Interviewer: How does a binder grip a surface of strands where exposed hydrophobic side chains lie right beside acidic and basic ones? That is the problem posed by this OB-fold nucleic acid binding domain-containing protein from unclassified Bdellovibrionales.

The target sequence is: MKASKLNVVTGILSPISWNTNNEVVEYSVYTDKDEDILLKGKNLDSNFRFFKNQKVKVSGNFLSSSSDLRVFQASRIEKSDDTV

The starting minibinder, 65 residues long, is: SAEEYIRKRYEKVWERFLAELKEKAKNPEERKAIQLKVLKELRELDKEYFKKLRELEEKEKEASQ

Structure prediction before any mutation:
């Protein structure tokens, strides 16, 4: 596999939509600049659930999108330290 | 810790959300209304979380001067 340089986004992992079974199906990273960056990443559902509403660092790549939100294909997610 | 405090508040919001769904979500419109309400509440907590982090960062900066 050809490795590309990964981007990193940091913010709070926020649920933004649910399915009819009341399961979260979309997450964003909410940044300290008041921006939601929409996350994609099918194989990361359990990681998203584990880290929801926590400050995270997400590695991946931005995707082209026709929407107002930037879209980020997540490859890896990890907890970001708080300031202590 | 600040993170532990804020996580308990997120948990309370999620608990109320689930309870409201069980008690009140009788149709898709009511379910969507409840979901929208919780999104707004979670966003307010996100803003509080960033505010707390900023305050801790400022205190740490002052202590190192």
């Amino acid at each position: 596999m050809k490795a590309s340089k990964l981007n990193v986004v940091t913010g709070i992992l926020s649920p933004i939509s649910w399915n009819t079974n009341n399961e979260v199906v979309e997450y964003s990273v909410y940044t300290d600049k008041d921006e939601d960056i929409l996350l994609k990443g099918k194989n990361l559902d359990s990681n998203f659930r584990f880290f929801k509403n926590q400050k995270v660092k997400v590695s991946g790549n931005f995707l082209s999108s026709s929407s107002d939100l930037r879209v980020f294909q997540a490859s890896r997610i990890e907890k970001s330290d708080d300031t202590v | 810790s600040a993170e532990e405090y804020i996580r308990k508040r997120y948990e309370k919001v999620w608990e109320r959300f689930l309870a409201e769904l069980k008690e009140k979500a009788k149709n898709p419109e009511e379910r969507k209304a409840i979901q929208l309400k919780v999104l707004k509440e979670l966003r307010e907590l996100d803003k509080e979380y960033f505010k707390k982090l900023r305050e801790l960062e400022e205190k740490e900066k002052e202590a190192s001067q």

Designer: It has to cover the greasy patches while accommodating their polar neighbours, and this one lays two helices across them. Every structure and binding outcome here is a prediction, with no experimental measurement behind it.

Interviewer: Call the best design so far the parent. What happens when its first helix takes the substitution Arg7Gln?

Designer: Arg7 only grazes the target's Gln54, and replacing it leaves predicted affinity about the same. Gln7 forms a hydrogen bond to the backbone of target Asn53, apparently without much net benefit. The starting design remains the parent.

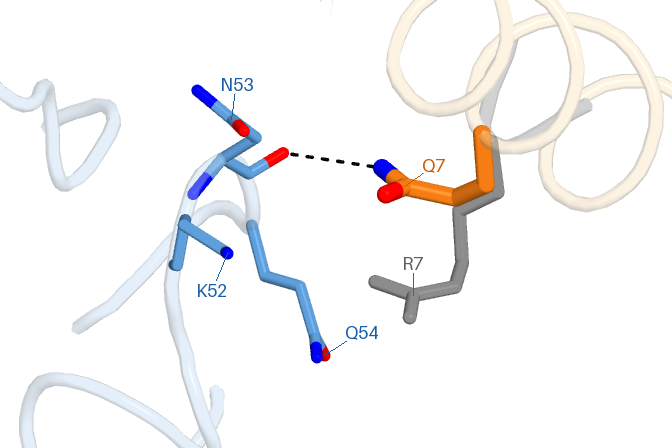
Arg7Gln beside target Lys52, Asn53 and Gln54, with the old side chain gray, the new one orange and target residues blue. Here and below, any dashes link polar atoms that lie close in one sampled model; the text follows the consensus of the predictions, so the two can differ.

Interviewer: What about Phe50Glu, on the second helix?

Designer: Phe50 rests against the target's Ile12, Tyr30, Thr31 and Asp32. The substitution is expected to reduce affinity sharply, and the mutant has no reliable modelled placement. Glutamate probably strips the patch of its hydrophobic cover while bringing a negative charge toward Asp32.

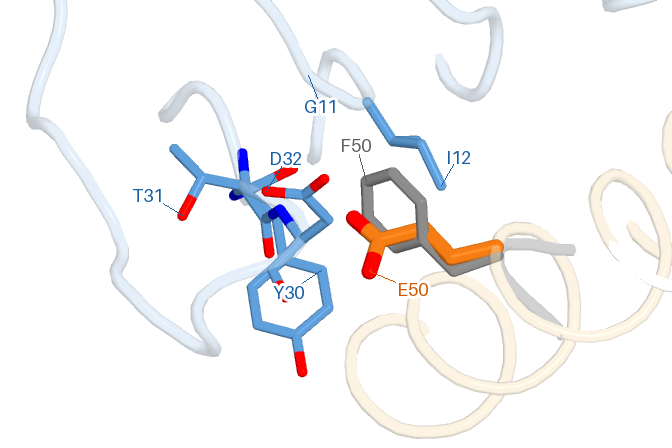
Phe50Glu laid onto the parent's pose, near target Ile12, Tyr30 and Asp32.

Interviewer: And Phe50Asn?

Designer: It removes the same ring from the same patch, and the modelled interaction gets much weaker, again with no trustworthy bound arrangement. Since asparagine is neutral, charge repulsion cannot explain both mutants. The likelier common cause is the loss of a large nonpolar surface.

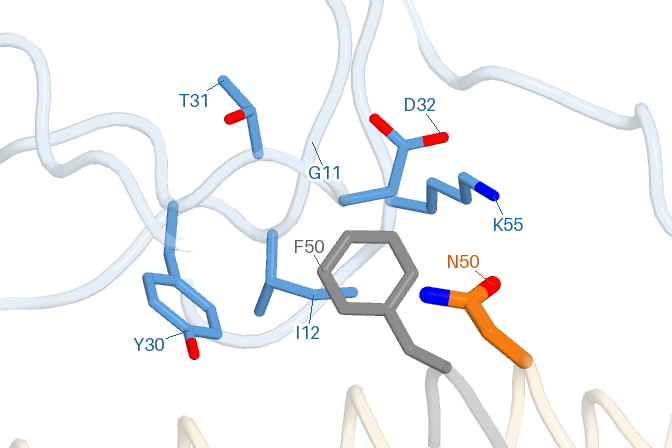
Phe50Asn with target Ile12, Tyr30, Asp32 and Lys55.

Interviewer: How does Phe50Leu compare with the parent?

Designer: Here an aliphatic side chain replaces the ring on that patch, and the predicted effect is neutral. Leu50 keeps the target's Ile12 and Tyr30 but gives up Thr31 and Asp32, while binder Glu3 comes near the like-charged target Asp81. Covering Ile12 and Tyr30 seems to be the main job, and it needs no aromatic ring. The parent keeps Phe50.

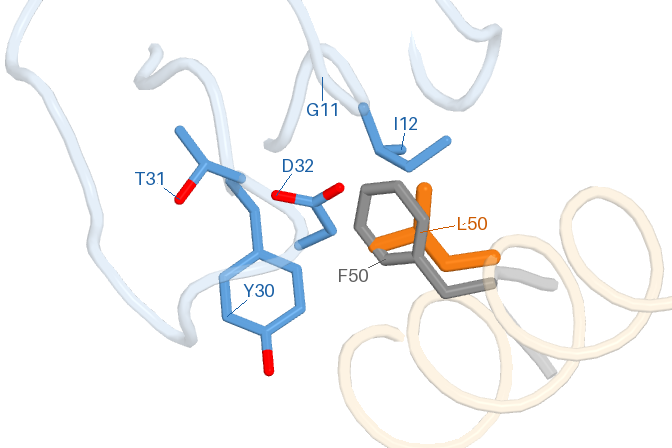
Phe50Leu with target Ile12, Tyr30, Thr31 and Asp32.

Interviewer: One helical turn away, what does Asp46Gly do?

Designer: Asp46 lies against the target's Ile12 and Tyr30 and hydrogen-bonds to its Ser14. Glycine is predicted to destabilize the complex. It scarcely reaches Tyr30, and binder Trp14 loses its hydrogen bond to target Asn53, though binder Tyr10 and Tyr49 pick up contacts. Losing the aspartate's packing and polar bond is a plausible cause, and glycine also tends to loosen helices.

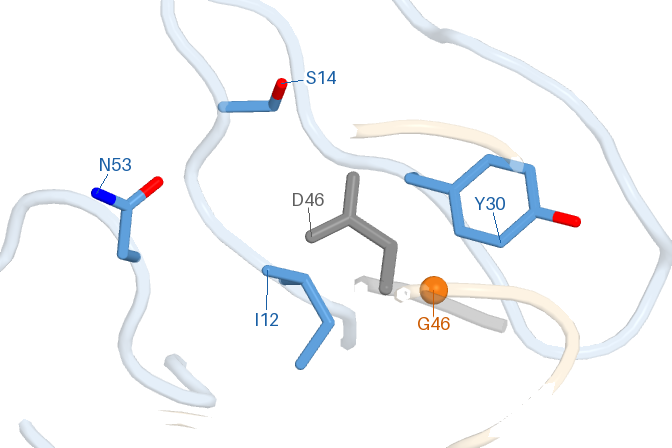
Asp46Gly with target Ile12, Ser14 and Tyr30.

Interviewer: Back on the first helix, how does Tyr10His fare?

Designer: Tyr10 leans on the target's Asn53, and histidine is expected to hurt badly. His10 still meets Asn53, but binder Trp14 loses its bond to that residue and binder Leu53 leaves target Lys55. New contacts appear at the target's C-terminal tail. The smaller ring may let the helices settle differently, although the contacts do not account for so large an effect.

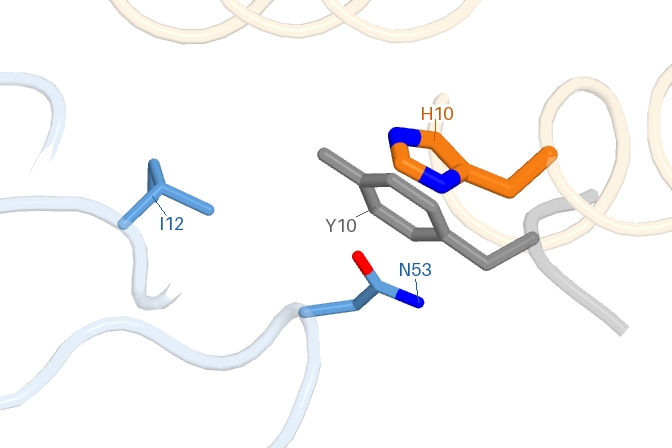
Tyr10His beside target Ile12 and Asn53.

Interviewer: What is the prediction for Asp46Ile?

Designer: The aspartate combines packing with its bond to target Ser14, and with isoleucine the modelled interaction gets weaker. Ile46 still covers the target's Ile12 and Tyr30, but cannot bond to Ser14, which pairs with binder Tyr10 instead. Binder Trp14 and Val38 also lose contacts. Together with the glycine mutant, this suggests that position 46 needs its own hydrogen bond as well as packing.

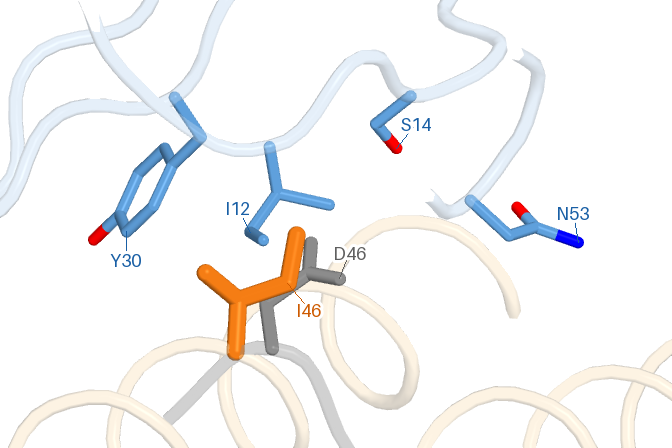
Asp46Ile with target Ile12, Ser14 and Tyr30.

Interviewer: What follows from the charge reversal Arg43Glu?

Designer: Arg43 lies along the target's Tyr30 and forms a salt bridge with its Asp36. The predicted effect is strongly negative, and no dependable pose emerges. Presumably the attraction to Asp36 turns into repulsion, and the shorter side chain covers less of the tyrosine.

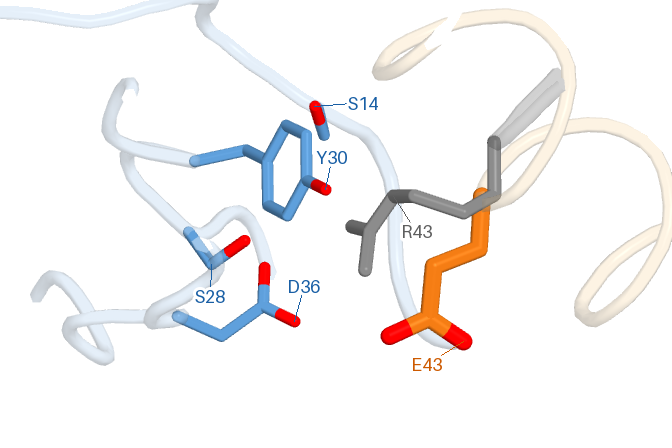
Arg43Glu overlaid on the parent's pose, near target Tyr30 and Asp36.

Interviewer: And a reversal in the other direction, Glu57Lys?

Designer: Glu57 sits toward the end of the second helix, with no persistent target contact. Lysine is expected to enhance affinity, so this mutant becomes the parent. Lys57 has no steady partner either, so direct contacts do not explain the gain. One possibility is a more favorable long-range interaction with the target's acidic tail.

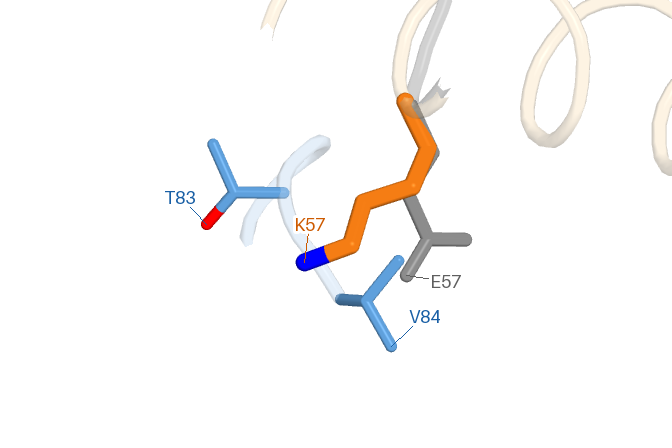
Glu57Lys with target Thr83 and Val84.

Interviewer: With Lys57 carried forward, what does Arg43Met do?

Designer: In this parent, Arg43 still engages the target's Tyr30 and Asp36. Methionine is predicted to destabilize the complex severely, leaving the binder's placement uncertain. A long nonpolar chain could in principle lie on the tyrosine, but it cannot form a salt bridge, which points to the charged tip of arginine as the important part.

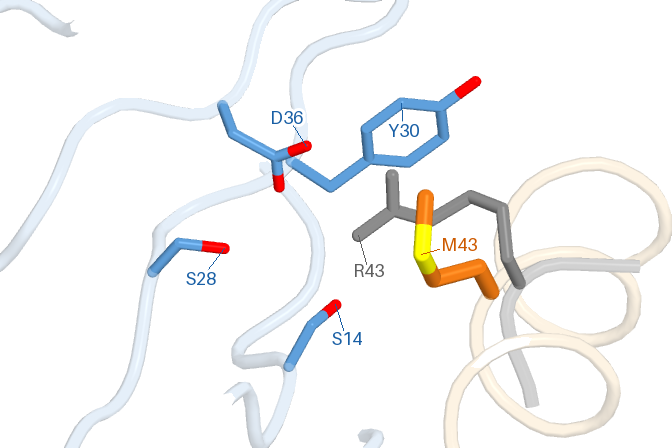
Arg43Met superimposed on the parent's pose, beside target Tyr30 and Asp36.

Interviewer: And Arg43Ala?

Designer: This cuts away the side chain that reaches those same target residues, and is expected to reduce affinity greatly. Once more there is no convincing pose. Alanine suits a helix and brings neither bulk nor a repelling charge, so simply losing the arginine's interactions seems enough to do the damage.

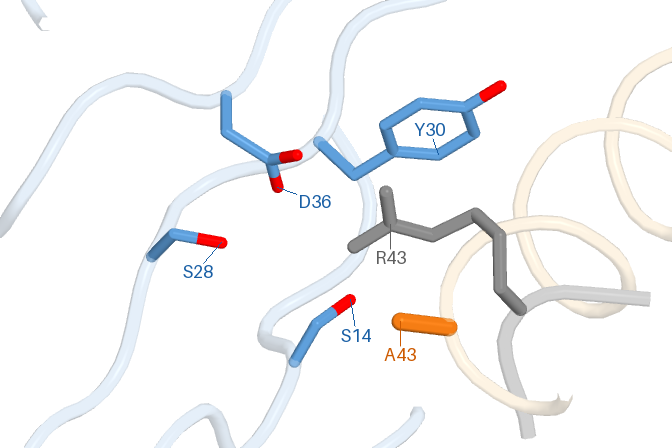
Arg43Ala placed on the parent's pose, with target Ser28, Tyr30 and Asp36.

Interviewer: Near the binder's N-terminus, what about Glu3Asp?

Designer: Glu3 pairs with target Lys79 in the starting design, but in the current parent it sits near the like-charged target Asp82. Shortening it makes no real difference to predicted affinity. Asp3 stays close to Asp82, so the electrostatics are probably much the same. Glu3 is retained.

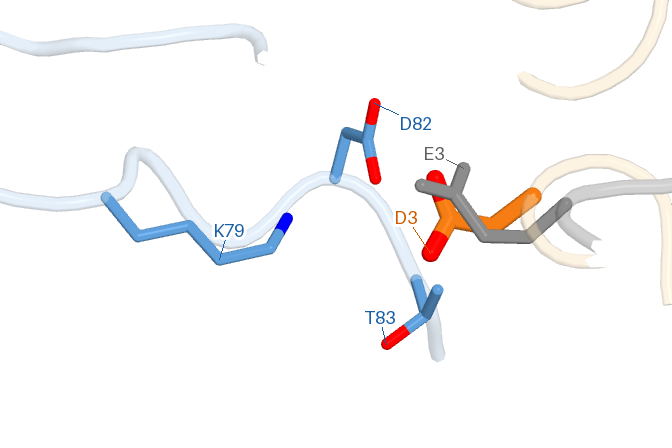
Glu3Asp with target Lys79, Asp82 and Thr83.

Interviewer: How does Tyr10Arg turn out?

Designer: The tyrosine's partner is still target Asn53, and the predicted effect is negative. Arg10 actually touches more, lying against the target's Ile12 and Asn53 and hydrogen-bonding to Ser14 and Asn53. However, binder Asp46 loses its bond to Ser14, binder Trp14 loses its bond to Asn53, and binder Leu53 comes off target Lys55. Arginine may be competing for partners that are already well served.

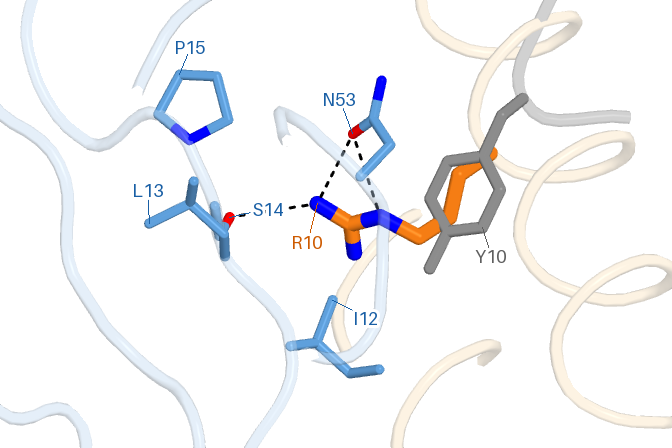
Tyr10Arg with target Ile12, Ser14 and Asn53.

Interviewer: What does Leu42Tyr do in the middle of the second helix?

Designer: In this parent, Leu42 just brushes the target's Pro15 and Asn53. The modelled interaction is about as strong with tyrosine. Tyr42 settles against target Pro15 and Trp18, and binder Leu18 and Arg31 reach target Asn22, but binder Trp14 loses its hold on target Pro15, Lys52 and Asn53. Gains and losses may cancel, and the parent is unchanged.

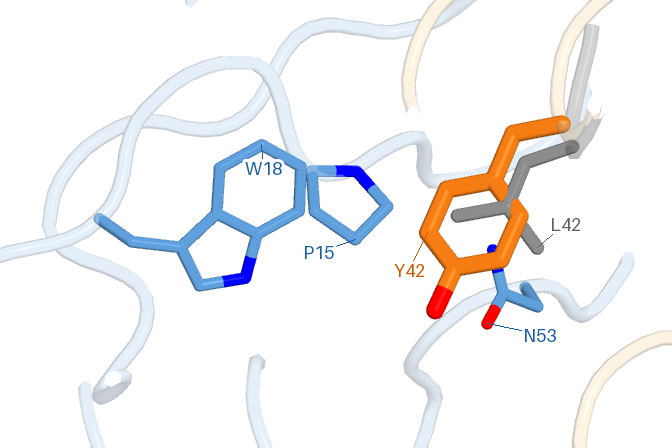
Leu42Tyr with target Pro15, Trp18 and Asn53.

Interviewer: What happens with Tyr10Gln?

Designer: Replacing the ring that rests on target Asn53 is expected to hurt a great deal. Gln10 keeps that contact, while binder Trp14 parts from the target's Pro15, Lys52 and Asn53. The Leu42Tyr mutant tolerates those same losses, so they are an incomplete explanation. Across histidine, arginine and glutamine, my inference is that tyrosine's size and shape help seat the first helix.

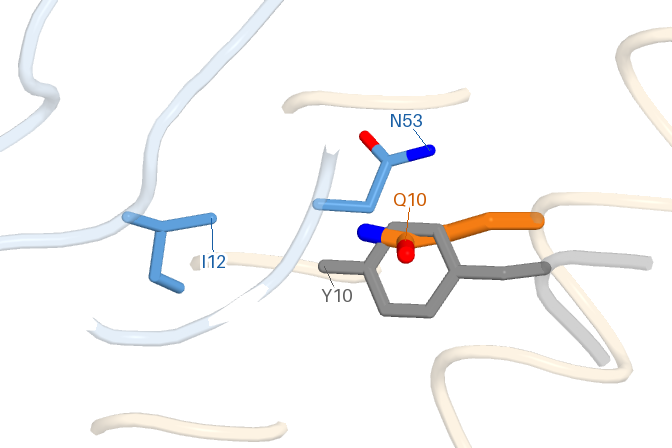
Tyr10Gln beside target Ile12 and Asn53.

Interviewer: And Leu42Asn?

Designer: The leucine makes only glancing contact with target Pro15 and Asn53, and asparagine is expected neither to help nor to hurt. Asn42 skims the same residues. Binder Trp14 again loses contacts, now meeting target Asn22, and binder Arg31 bonds to target Asn19 and Asn22. Position 42 looks tolerant of both size and polarity, and leucine stays.

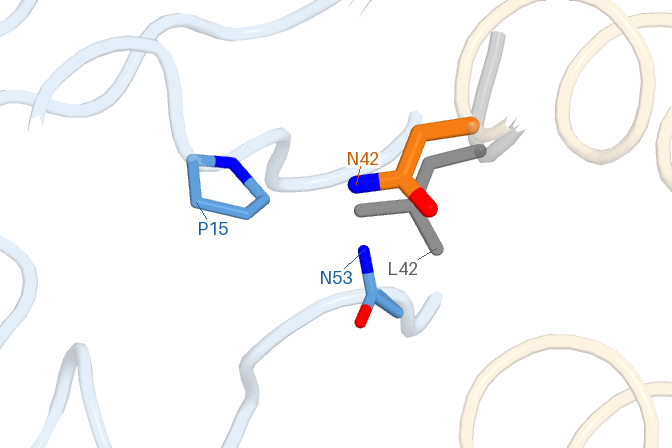
Leu42Asn beside target Pro15 and Asn53.

Interviewer: What about substituting that tryptophan itself, with Trp14His?

Designer: Trp14, on the first helix, touches the target's Pro15, Trp18 and Lys52 and hydrogen-bonds to its Asn53. Predicted affinity holds about level, even though His14 keeps only a faint contact with Lys52. The tryptophan apparently contributes less than its broad footprint suggests. Histidine is not carried forward.

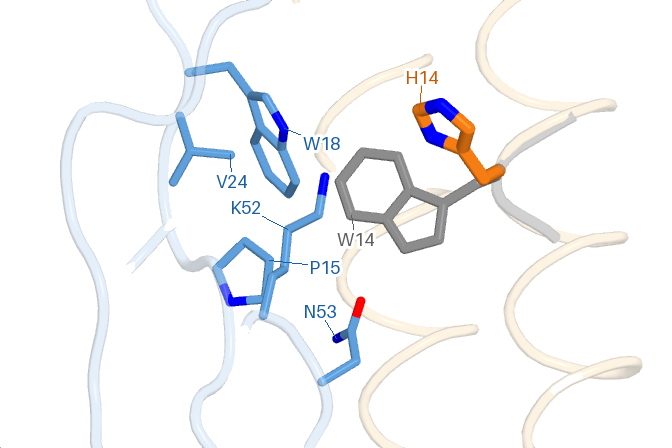
Trp14His with target Pro15, Trp18, Lys52 and Asn53.

Interviewer: How does Arg7Met fare?

Designer: Arg7 is only just within reach of target Gln54, and the predicted stability of the complex is essentially unchanged. Met7 sits loosely by the target's Asn53 and Gln54. With charged, polar and nonpolar side chains faring alike, this position seems peripheral, and the parent keeps arginine.

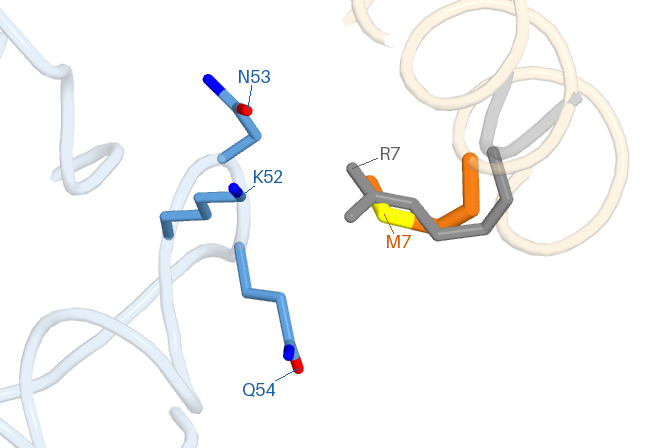
Arg7Met with target Lys52, Asn53 and Gln54.

Interviewer: And Trp14Asp?

Designer: This removes the indole that spans target Pro15, Trp18, Lys52 and Asn53, and the modelled interaction gets stronger. Asp14 forms a salt bridge with Lys52, while binder Arg31 takes over from binder Gln35 in bonding to target Asn22. Since histidine sheds bulk without a gain, the new charge pair is the likely reason. This mutant becomes the parent.

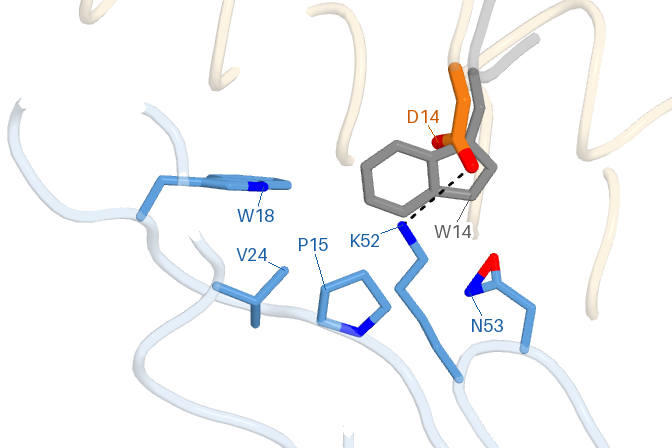
Trp14Asp with target Pro15, Trp18, Lys52 and Asn53.

Interviewer: Which design comes out best overall?

Designer: The one carrying Trp14Asp and Glu57Lys. It is expected to bind more tightly than the starting design, and its interface is modelled with confidence.

Its sequence is: SAEEYIRKRYEKVDERFLAELKEKAKNPEERKAIQLKVLKELRELDKEYFKKLRELKEKEKEASQ

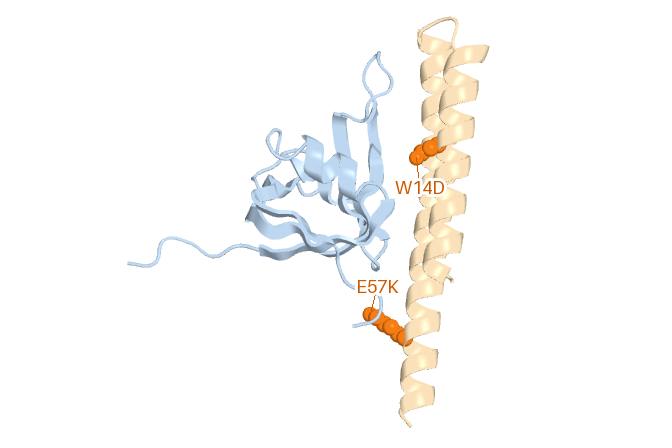
The whole final complex, with the target pale blue, the binder pale orange, and the Trp14Asp and Glu57Lys side chains as orange spheres.

Interviewer: So what does this target want from a binder?

Designer: The predictions favor a second helix anchored around the target's Ile12 and Tyr30. That means arginine at binder position 43 to pair with target Asp36, aspartate at 46 to pack while bonding to target Ser14, and a sizeable hydrophobic residue at 50, either phenylalanine or leucine. On the first helix they favor tyrosine at 10, against target Asn53, and aspartate at 14, facing target Lys52. Lysine is preferred to glutamate at 57, for reasons the contacts leave open.

Binder Phe17, Gln35, Val38 and Leu39 surround the target's Trp18, and binder Tyr49 and Leu53 meet its Lys55, though no mutant tests these directly. Binder positions 3, 7 and 42 tolerate the substitutions tried. The predictions argue against a small polar or acidic residue at 50, against replacing Arg43 or Tyr10, and against giving up the bond from Asp46 to the target's Ser14, even when new contacts appear in exchange.